The target is an antibiotic biosynthesis monooxygenase from Campylobacterales, or possibly one domain of it. Its site combines a charged strand with nearby helices and loops, and the binder is a helical miniprotein of 84 residues.

Target sequence: MEITKKVVFIAKDDCVQELKDLLITMVAASRAEAGCSLYNIYQLTEKPTEFTVLETWENADFLKAHGQSDHYNHYKANFEQYTADKYKDDMTILA

Starting binder: SEERRRAYARLARYVRELLERHLRRARERGDERAIERLRRIRRLRRRFDRLLRRGEVDSEEAERLANELERELRQLIREASGND

Here is the predicted structure of the unmutated complex.
Amino acid sequence: MEITKKVVFIAKDDCVQELKDLLITMVAASRAEAGCSLYNIYQLTEKPTEFTVLETWENADFLKAHGQSDHYNHYKANFEQYTADKYKDDMTILA
Amino acid sequence: SEERRRAYARLARYVRELLERHLRRARERGDERAIERLRRIRRLRRRFDRLLRRGEVDSEEAERLANELERELRQLIREASGND
């Protein structure tokens, strides 16, 4: 079953650029993974501390492999120092 | 100390704002385990707020509650970024 997630990050006020740079490092490597059909990062125009990642994986096994990847582990080890809050939603692609 | 009082006031505001967001979202999803956990953290924050209103920022209890709140928030953020 295909899995789509929206992940929202809120940067600490002094860490917007650092969080932005960290999240961007995920893009090329994640898009290159088997089973990744979407990996995009957005910054809210009127709220530059807030970032959204939209990602789609062909099934749960590919998402699990993503969570074990070197680029994920690097992101995971570093994001907390820049992040004030984070939350995510599971989504269904309609079109 | 004035610096500690200001630091604890910032922590209390941060906790309140984060809890409001996460509780709203957990209720919308019907996630009872998340709601129970968030309510426990809210009880800790309310106890912390009471100490701050009484000016007891230098007490051992204030330090313990501040540390516990920081641990809980760190864990919440870490778990929200689970295997996804």
């Amino acid at each position: 079953m295909e899995i789509t997630k929206k992940v929202v990050f809120i940067a600490k006020d002094d860490c917007v650029q650092e969080l932005k740079d960290l999240l961007i490092t995920m893009v090329a490597a994640s898009r290159a993974e088997a089973g990744c059909s979407l990996y995009n990062i957005y910054q809210l125009t009127e709220k530059p501390t807030e970032f959204t990642v939209l990602e789609t994986w062909e099934n749960a096994d590919f998402l699990k492999a993503h969570g074990q990847s070197d680029h994920y582990n690097h992101y995971k080890a570093n994001f907390e120092q820049y992040t004030a809050d984070k939350y995510k939603d599971d989504m269904t692609i309609l079109a | 100390s004035e610096e500690r009082r200001r630091a604890y006031a910032r922590l209390a505001r941060y906790v309140r704002e984060l809890l409001e967001r996460h509780l709203r979202r957990a209720r919308e999803r019907g996630d009872e385990r998340a709601i129970e956990r968030l309510r426990r953290i809210r009880r800790l924050r309310r106890r912390f707020d009471r100490l701050l209103r009484r000016g007891e920022v230098d007490s051992e209890e204030a330090e313990r509650l501040a540390n516990e709140l920081e641990r809980e928030l760190r864990q919440l953020i870490r778990e929200a970024s689970g295997n996804d």

All structures and binding outcomes here are computed predictions, not measurements.

Initially, the binder's first helix lies along target strand A84–D89, its third helix meets target K76, F79 and E80, and its terminal D84 pairs with target K88. Each step mutates the template, meaning the best binder so far, and is judged against it.

Is R71Q something I'd regret ordering, binding-wise?

Prediction: Not really; binding is about the same. Neither arginine nor glutamine at this third-helix position keeps in contact with the target, so the charge seems dispensable. The template stays.

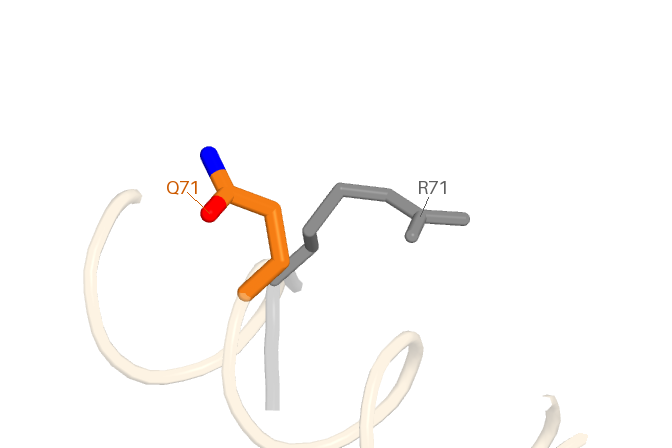
R71Q, with no target residue near enough to draw; close-ups show old side chains in gray, new ones in orange and target residues in blue. The close-ups each come from a single predicted structure, whose polar contacts are dashed; the text follows the consensus of the predictions, so the two can differ.

What does H22N do to the interaction with the target?

Prediction: It tightens the interaction. The first-helix histidine hydrogen-bonds to target D85, whereas asparagine only grazes it. Binder Y14 trades its hydrogen bond to the backbone of target A84 for one to that of D13, and binder R13 forms a salt bridge with D13, though binder R78 loses its bond to target K76. The gain may come from this resettling. H22N enters the template.

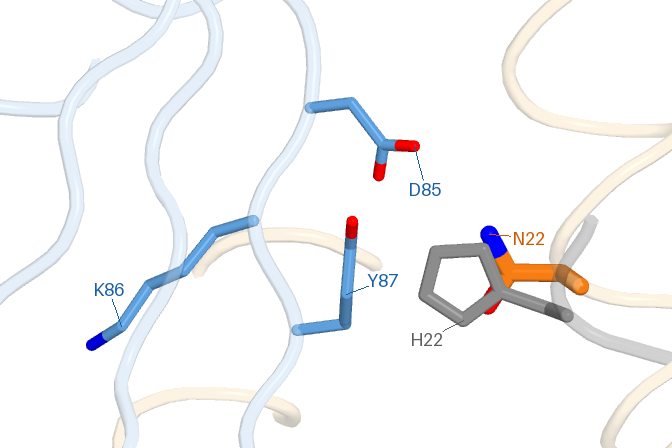
H22N beside target D85, K86 and Y87.

Is binding lower or higher after R21K/I77V/G82S?

Prediction: Much lower, with no reliable bound model. In the template, binder R21 pairs with target D85 and rests on Y87, binder I77 sits against target F79 and T83–D85, and the backbone of binder G82 bonds to target Y72. Any of these changes could be responsible, and none is kept.

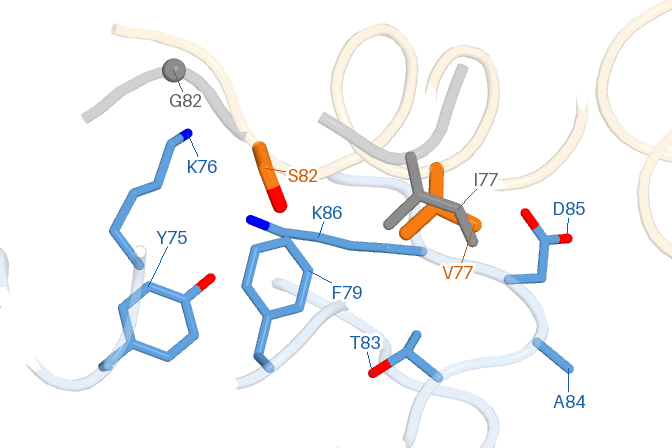
I77V and G82S overlaid on the template's pose, near target Y75, K76, F79 and T83–K86.

Relative to the template, is the R25M variant a tighter or a looser binder?

Prediction: Far looser, and its placement is uncertain. The first-helix arginine lies against target Y87, hydrogen-bonds to the K88 backbone and pairs with D89. Methionine cannot supply the polar links, which this template appears to need. The arginine stays.

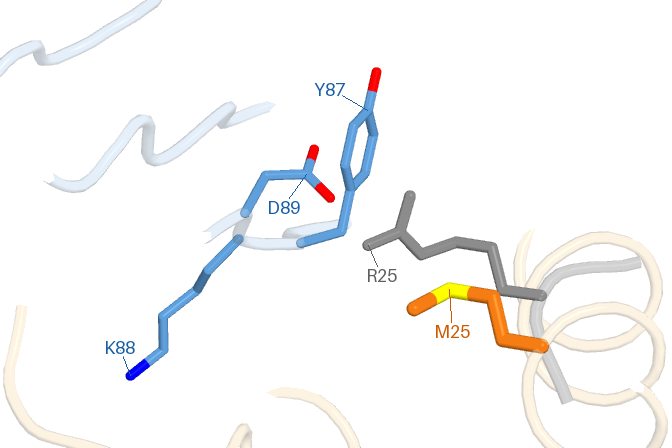
R25M beside target Y87, K88 and D89.

After R25E, does the binder bind more or less avidly?

Prediction: Much less avidly, it seems, with no dependable pose. Glutamate would give up the same links and bring a negative charge toward target D89, probably repelling it. The mutation is dropped.

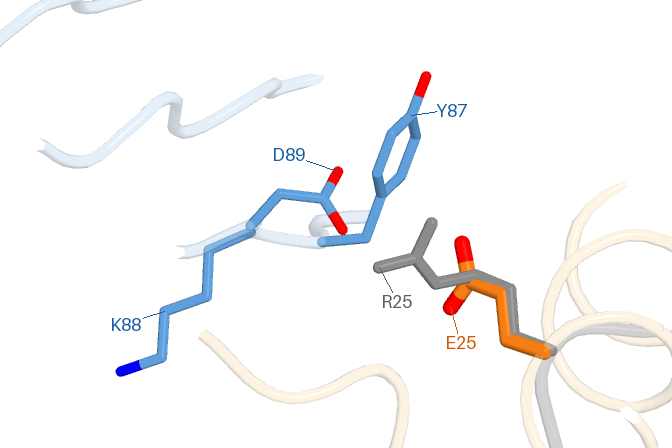
R25E overlaid on the template's pose, near target Y87, K88 and D89.

Would I regret ordering I77A?

Prediction: Probably; binding gets much worse, and no convincing complex forms. The third-helix isoleucine fills the space against target F79 and T83–D85. Alanine is likely too small to cover this patch, so isoleucine remains.

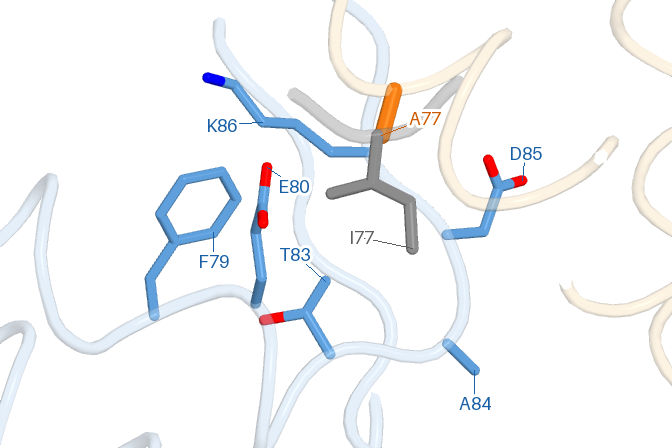
I77A among target F79, E80 and T83–K86.

What does D84L do to the interaction?

Prediction: It loosens it greatly, leaving the pose unresolved. The binder's terminal aspartate pairs with target K86 and K88 and hydrogen-bonds to Y75, while its backbone bonds to H66. A greasy leucine presumably suits these polar surroundings poorly. It is not kept.

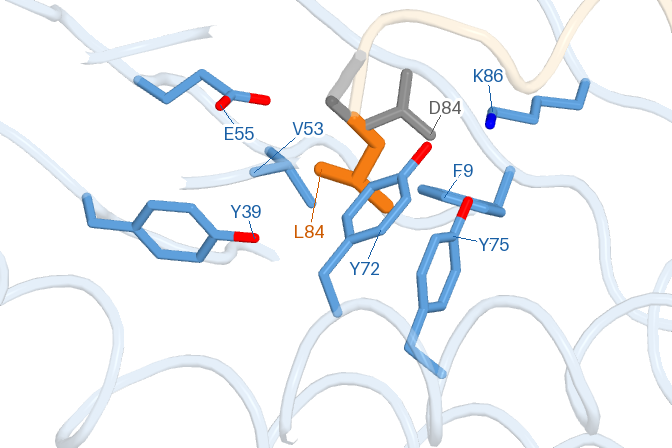
D84L with target residues including E55, Y72, Y75 and K86.

Is binding lower or higher after L73R?

Prediction: Higher. The third-helix leucine just brushes target A84, but arginine hydrogen-bonds to the backbone of T83 and A84. These bonds apparently outweigh the nearby positive charge of target K12 and some lost packing, including that of binder R25 against target Y87. L73R joins the template.

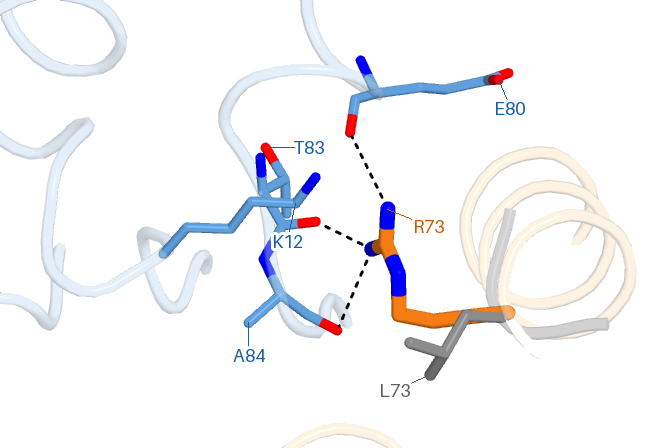
L73R near target K12, E80, T83 and A84.

Is the R21A/R25S/A80N variant a tighter or a looser binder?

Prediction: Far looser, with no trustworthy placement. Removing both binder arginines forfeits the salt bridges to target D85 and D89, a plausible cause. Binder A80 only skims target K86 and K88, but its share cannot be separated. The template stands.

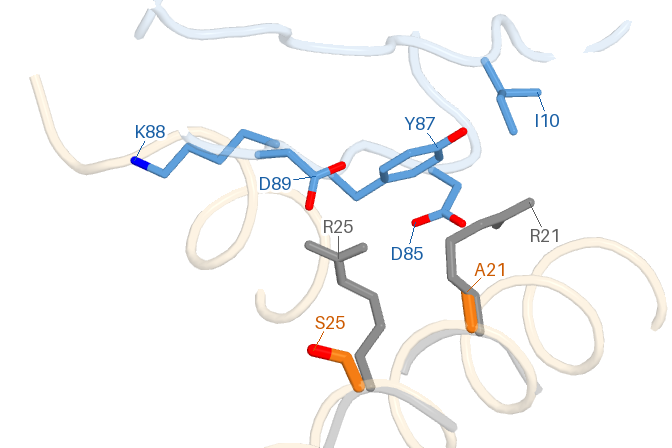
R25S and R21A overlaid on the template's pose, near target I10, D85 and Y87–D89.

After L18F/N83D, does the binder bind more or less avidly?

Prediction: Less avidly, it seems. Phenylalanine rests against target D85 as leucine does, and binder residue 83, in the tail, stays marginal either way. Binder I77 loses touch with target E80 and T83, but other contacts appear, so the cause is unclear. Neither mutation is kept.

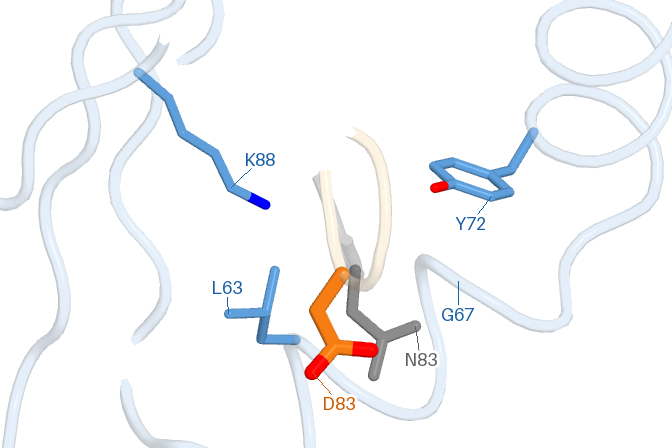
N83D near target L63, G67, Y72 and K88.

Is R21M/R74M/D84E something I'd regret ordering?

Prediction: Probably; binding falls sharply, and the pose is in doubt. The methionines remove salt bridges to target D85 and E80, while glutamate lengthens the binder side chain that pairs with target K86. Lost charge pairing may explain it, though no single mutation can be blamed. All are dropped.

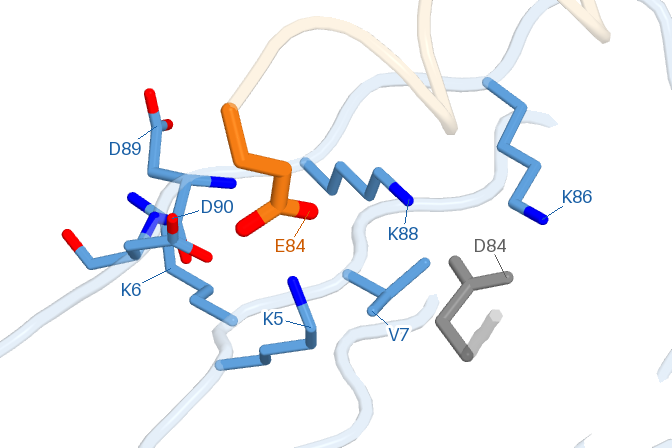
D84E overlaid on the template's pose, near target K5–V7, K86 and K88–D90.

What does R13K/R25E/S81Y do to the interaction?

Prediction: It loosens it severely, without a credible bound structure. Lysine might preserve binder R13's pairing with target D13, but tyrosine is much bulkier than binder S81, which hydrogen-bonds to target K86. R25E, already damaging alone, could be explanation enough. The template is unchanged.

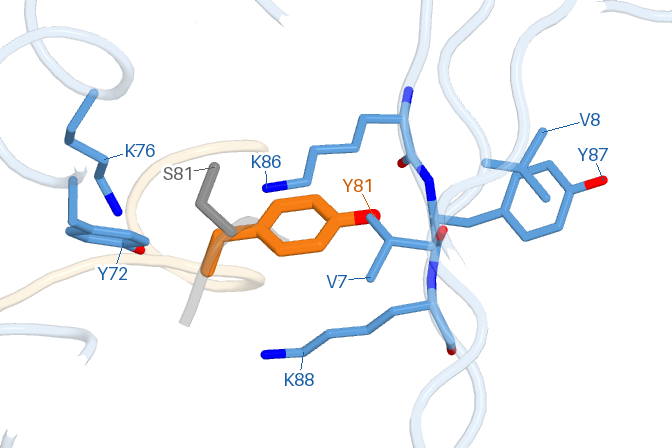
S81Y overlaid on the template's pose, near target V7, V8, Y72, K76 and K86–K88.

Is binding lower or higher after L18I/R74F/A80L?

Prediction: Lower. Isoleucine still meets target D85, and the new leucine hardly reaches target K88. Phenylalanine lies against target E80 but cannot keep the arginine's salt bridge, and binder I77 loses some packing. Either loss may contribute, and nothing carries forward.

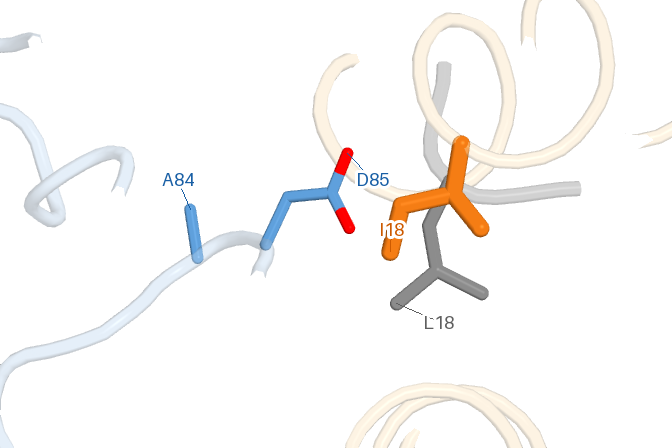
L18I beside target A84 and D85.

Is the Y14W/I77V/S81T variant a tighter or a looser binder?

Prediction: Neither; affinity roughly matches the template. Tryptophan keeps contact with target K12 and A84 but loses D13. Valine touches less than isoleucine yet holds target F79 and D85, while threonine keeps the bond to K86 and adds contact with F79. Gains and losses may cancel, and the template stays.

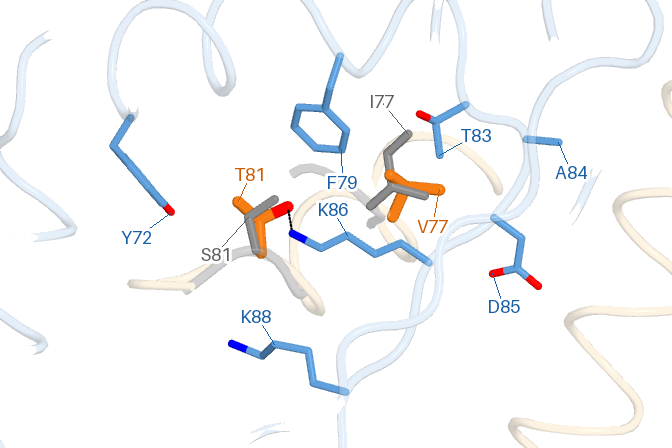
I77V and S81T near target Y72, F79, T83–K86 and K88.

After L18A/N22H, does the binder bind more or less avidly?

Prediction: More avidly, it seems. Alanine still touches target D85, and the restored histidine hydrogen-bonds to both D85 and the K86 backbone. Binder R21 gains contact with target I10, and binder R25 with Y87. Perhaps the smaller neighbor lets histidine settle better than before, though neither mutation is tested alone here. Both enter the template.

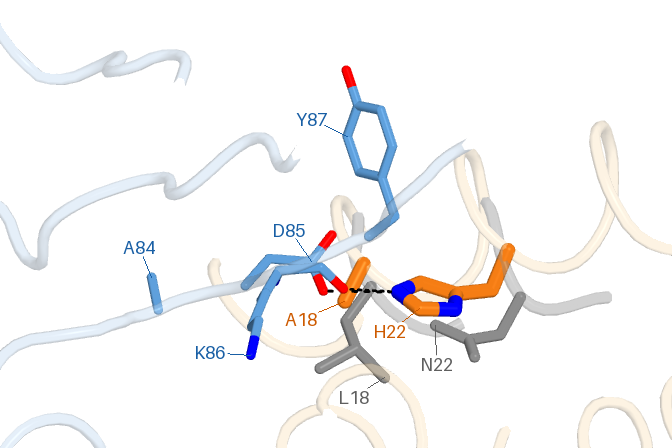
N22H and L18A along target A84–Y87.

Would I regret ordering R42A?

Prediction: Not really; binding is essentially unchanged. This second-helix position stays off the target with either side chain. Binder D84 picks up hydrogen bonds to target H66 and Y75 without evident benefit, and the template is retained.

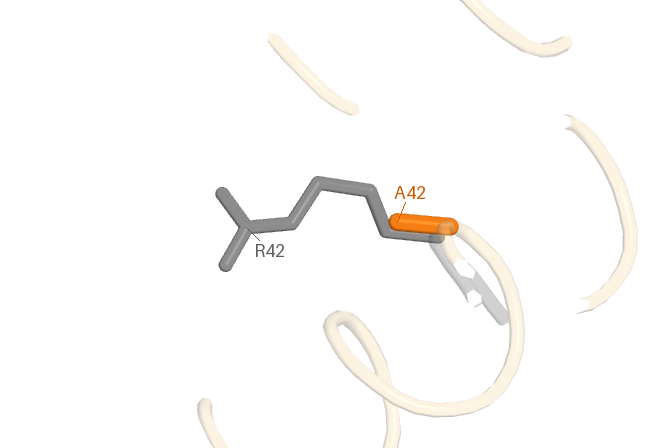
R42A, with no target residue near enough to draw.

What does A18M/R25M do to the interaction?

Prediction: Nothing notable; the interaction holds. Binder M18 rests against target D85, and binder M25 keeps Y87 while losing the links to K88 and D89. R25M is very costly on an earlier template, so the intervening mutations or M18 may compensate here. The pair is not adopted.

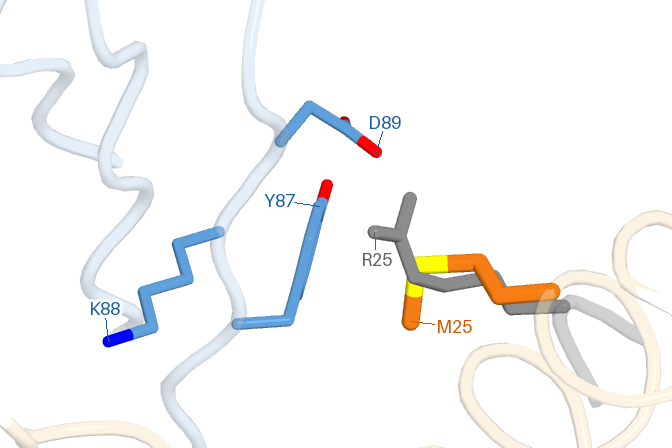
R25M near target Y87, K88 and D89.

Is binding lower or higher after A18N?

Prediction: Much lower. Asparagine keeps contact with target D85 and adds a hydrogen bond to the A84 backbone, but binder H22 loses its bond to K86. These small changes hardly explain so large a drop; burying a polar amide may be costly here. Alanine stays.

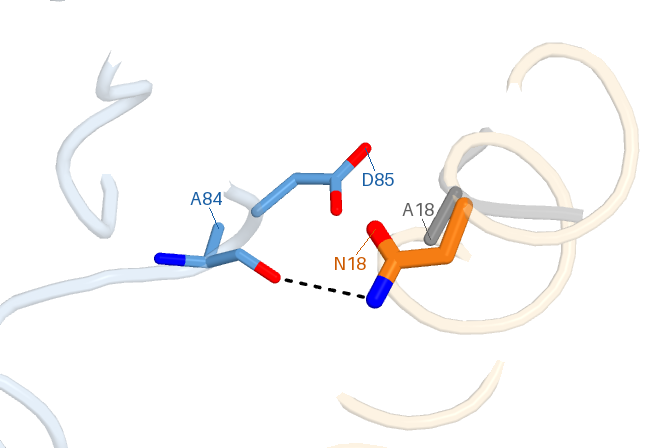
A18N beside target A84 and D85.

Is the Y8A/A18M/I77V variant a tighter or a looser binder?

Prediction: Tighter. Binder position 8 stays clear of the target, methionine lies against target D85, and valine holds F79 and D85 while giving up E80, T83 and K86. Binder H22 also loses its bond to K86. The contacts do not explain the gain, and no one mutation can be credited. All three are kept.

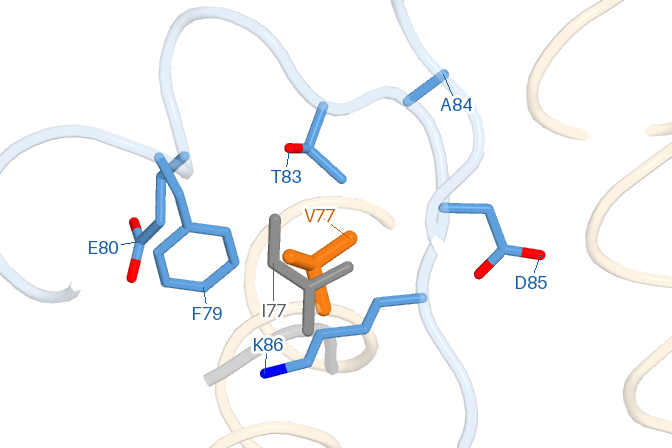
I77V among target F79, E80 and T83–K86.

This variant is the overall best. It differs from the start by Y8A/L18M/L73R/I77V and is predicted to bind far better, with a confidently modeled interface.

Final binder: SEERRRAAARLARYVREMLERHLRRARERGDERAIERLRRIRRLRRRFDRLLRRGEVDSEEAERLANELERERRQLVREASGND

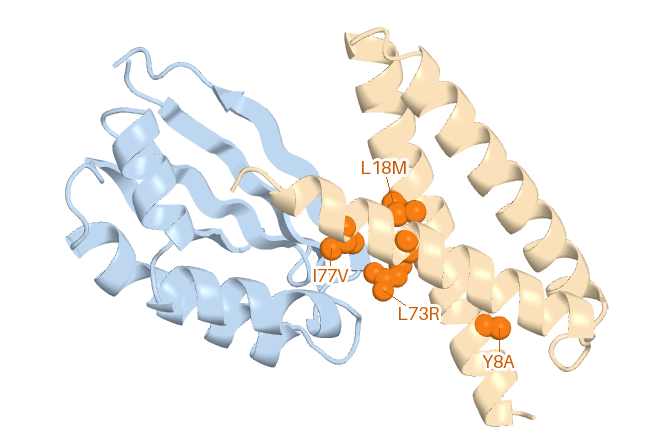
The final complex, with the target pale blue, the binder pale orange and side chains that differ from the start as orange spheres.

The predictions favor a binder that matches the charges along this site. Binder arginines 13, 21, 25 and 78 pair with target D13, D85, D89 and E80, and binder D84 answers target K86 and K88. Hydrogen bonds come from binder R73 to the target T83–A84 backbone, binder Y14 to the target D13 backbone, binder H22 to target D85 and binder S81 to target K86, although asparagine can also serve at position 22.

For packing, the models favor a branched hydrophobic residue, valine or isoleucine, at binder position 77 against target F79, and a nonpolar one such as methionine or alanine at position 18 against target D85. They disfavor asparagine at binder position 18, glutamate at 25, alanine at 77 and leucine at 84. Methionine at 25 is tolerated in only one setting, and every combination that replaces binder R21 fares badly, so both arginines are safer kept.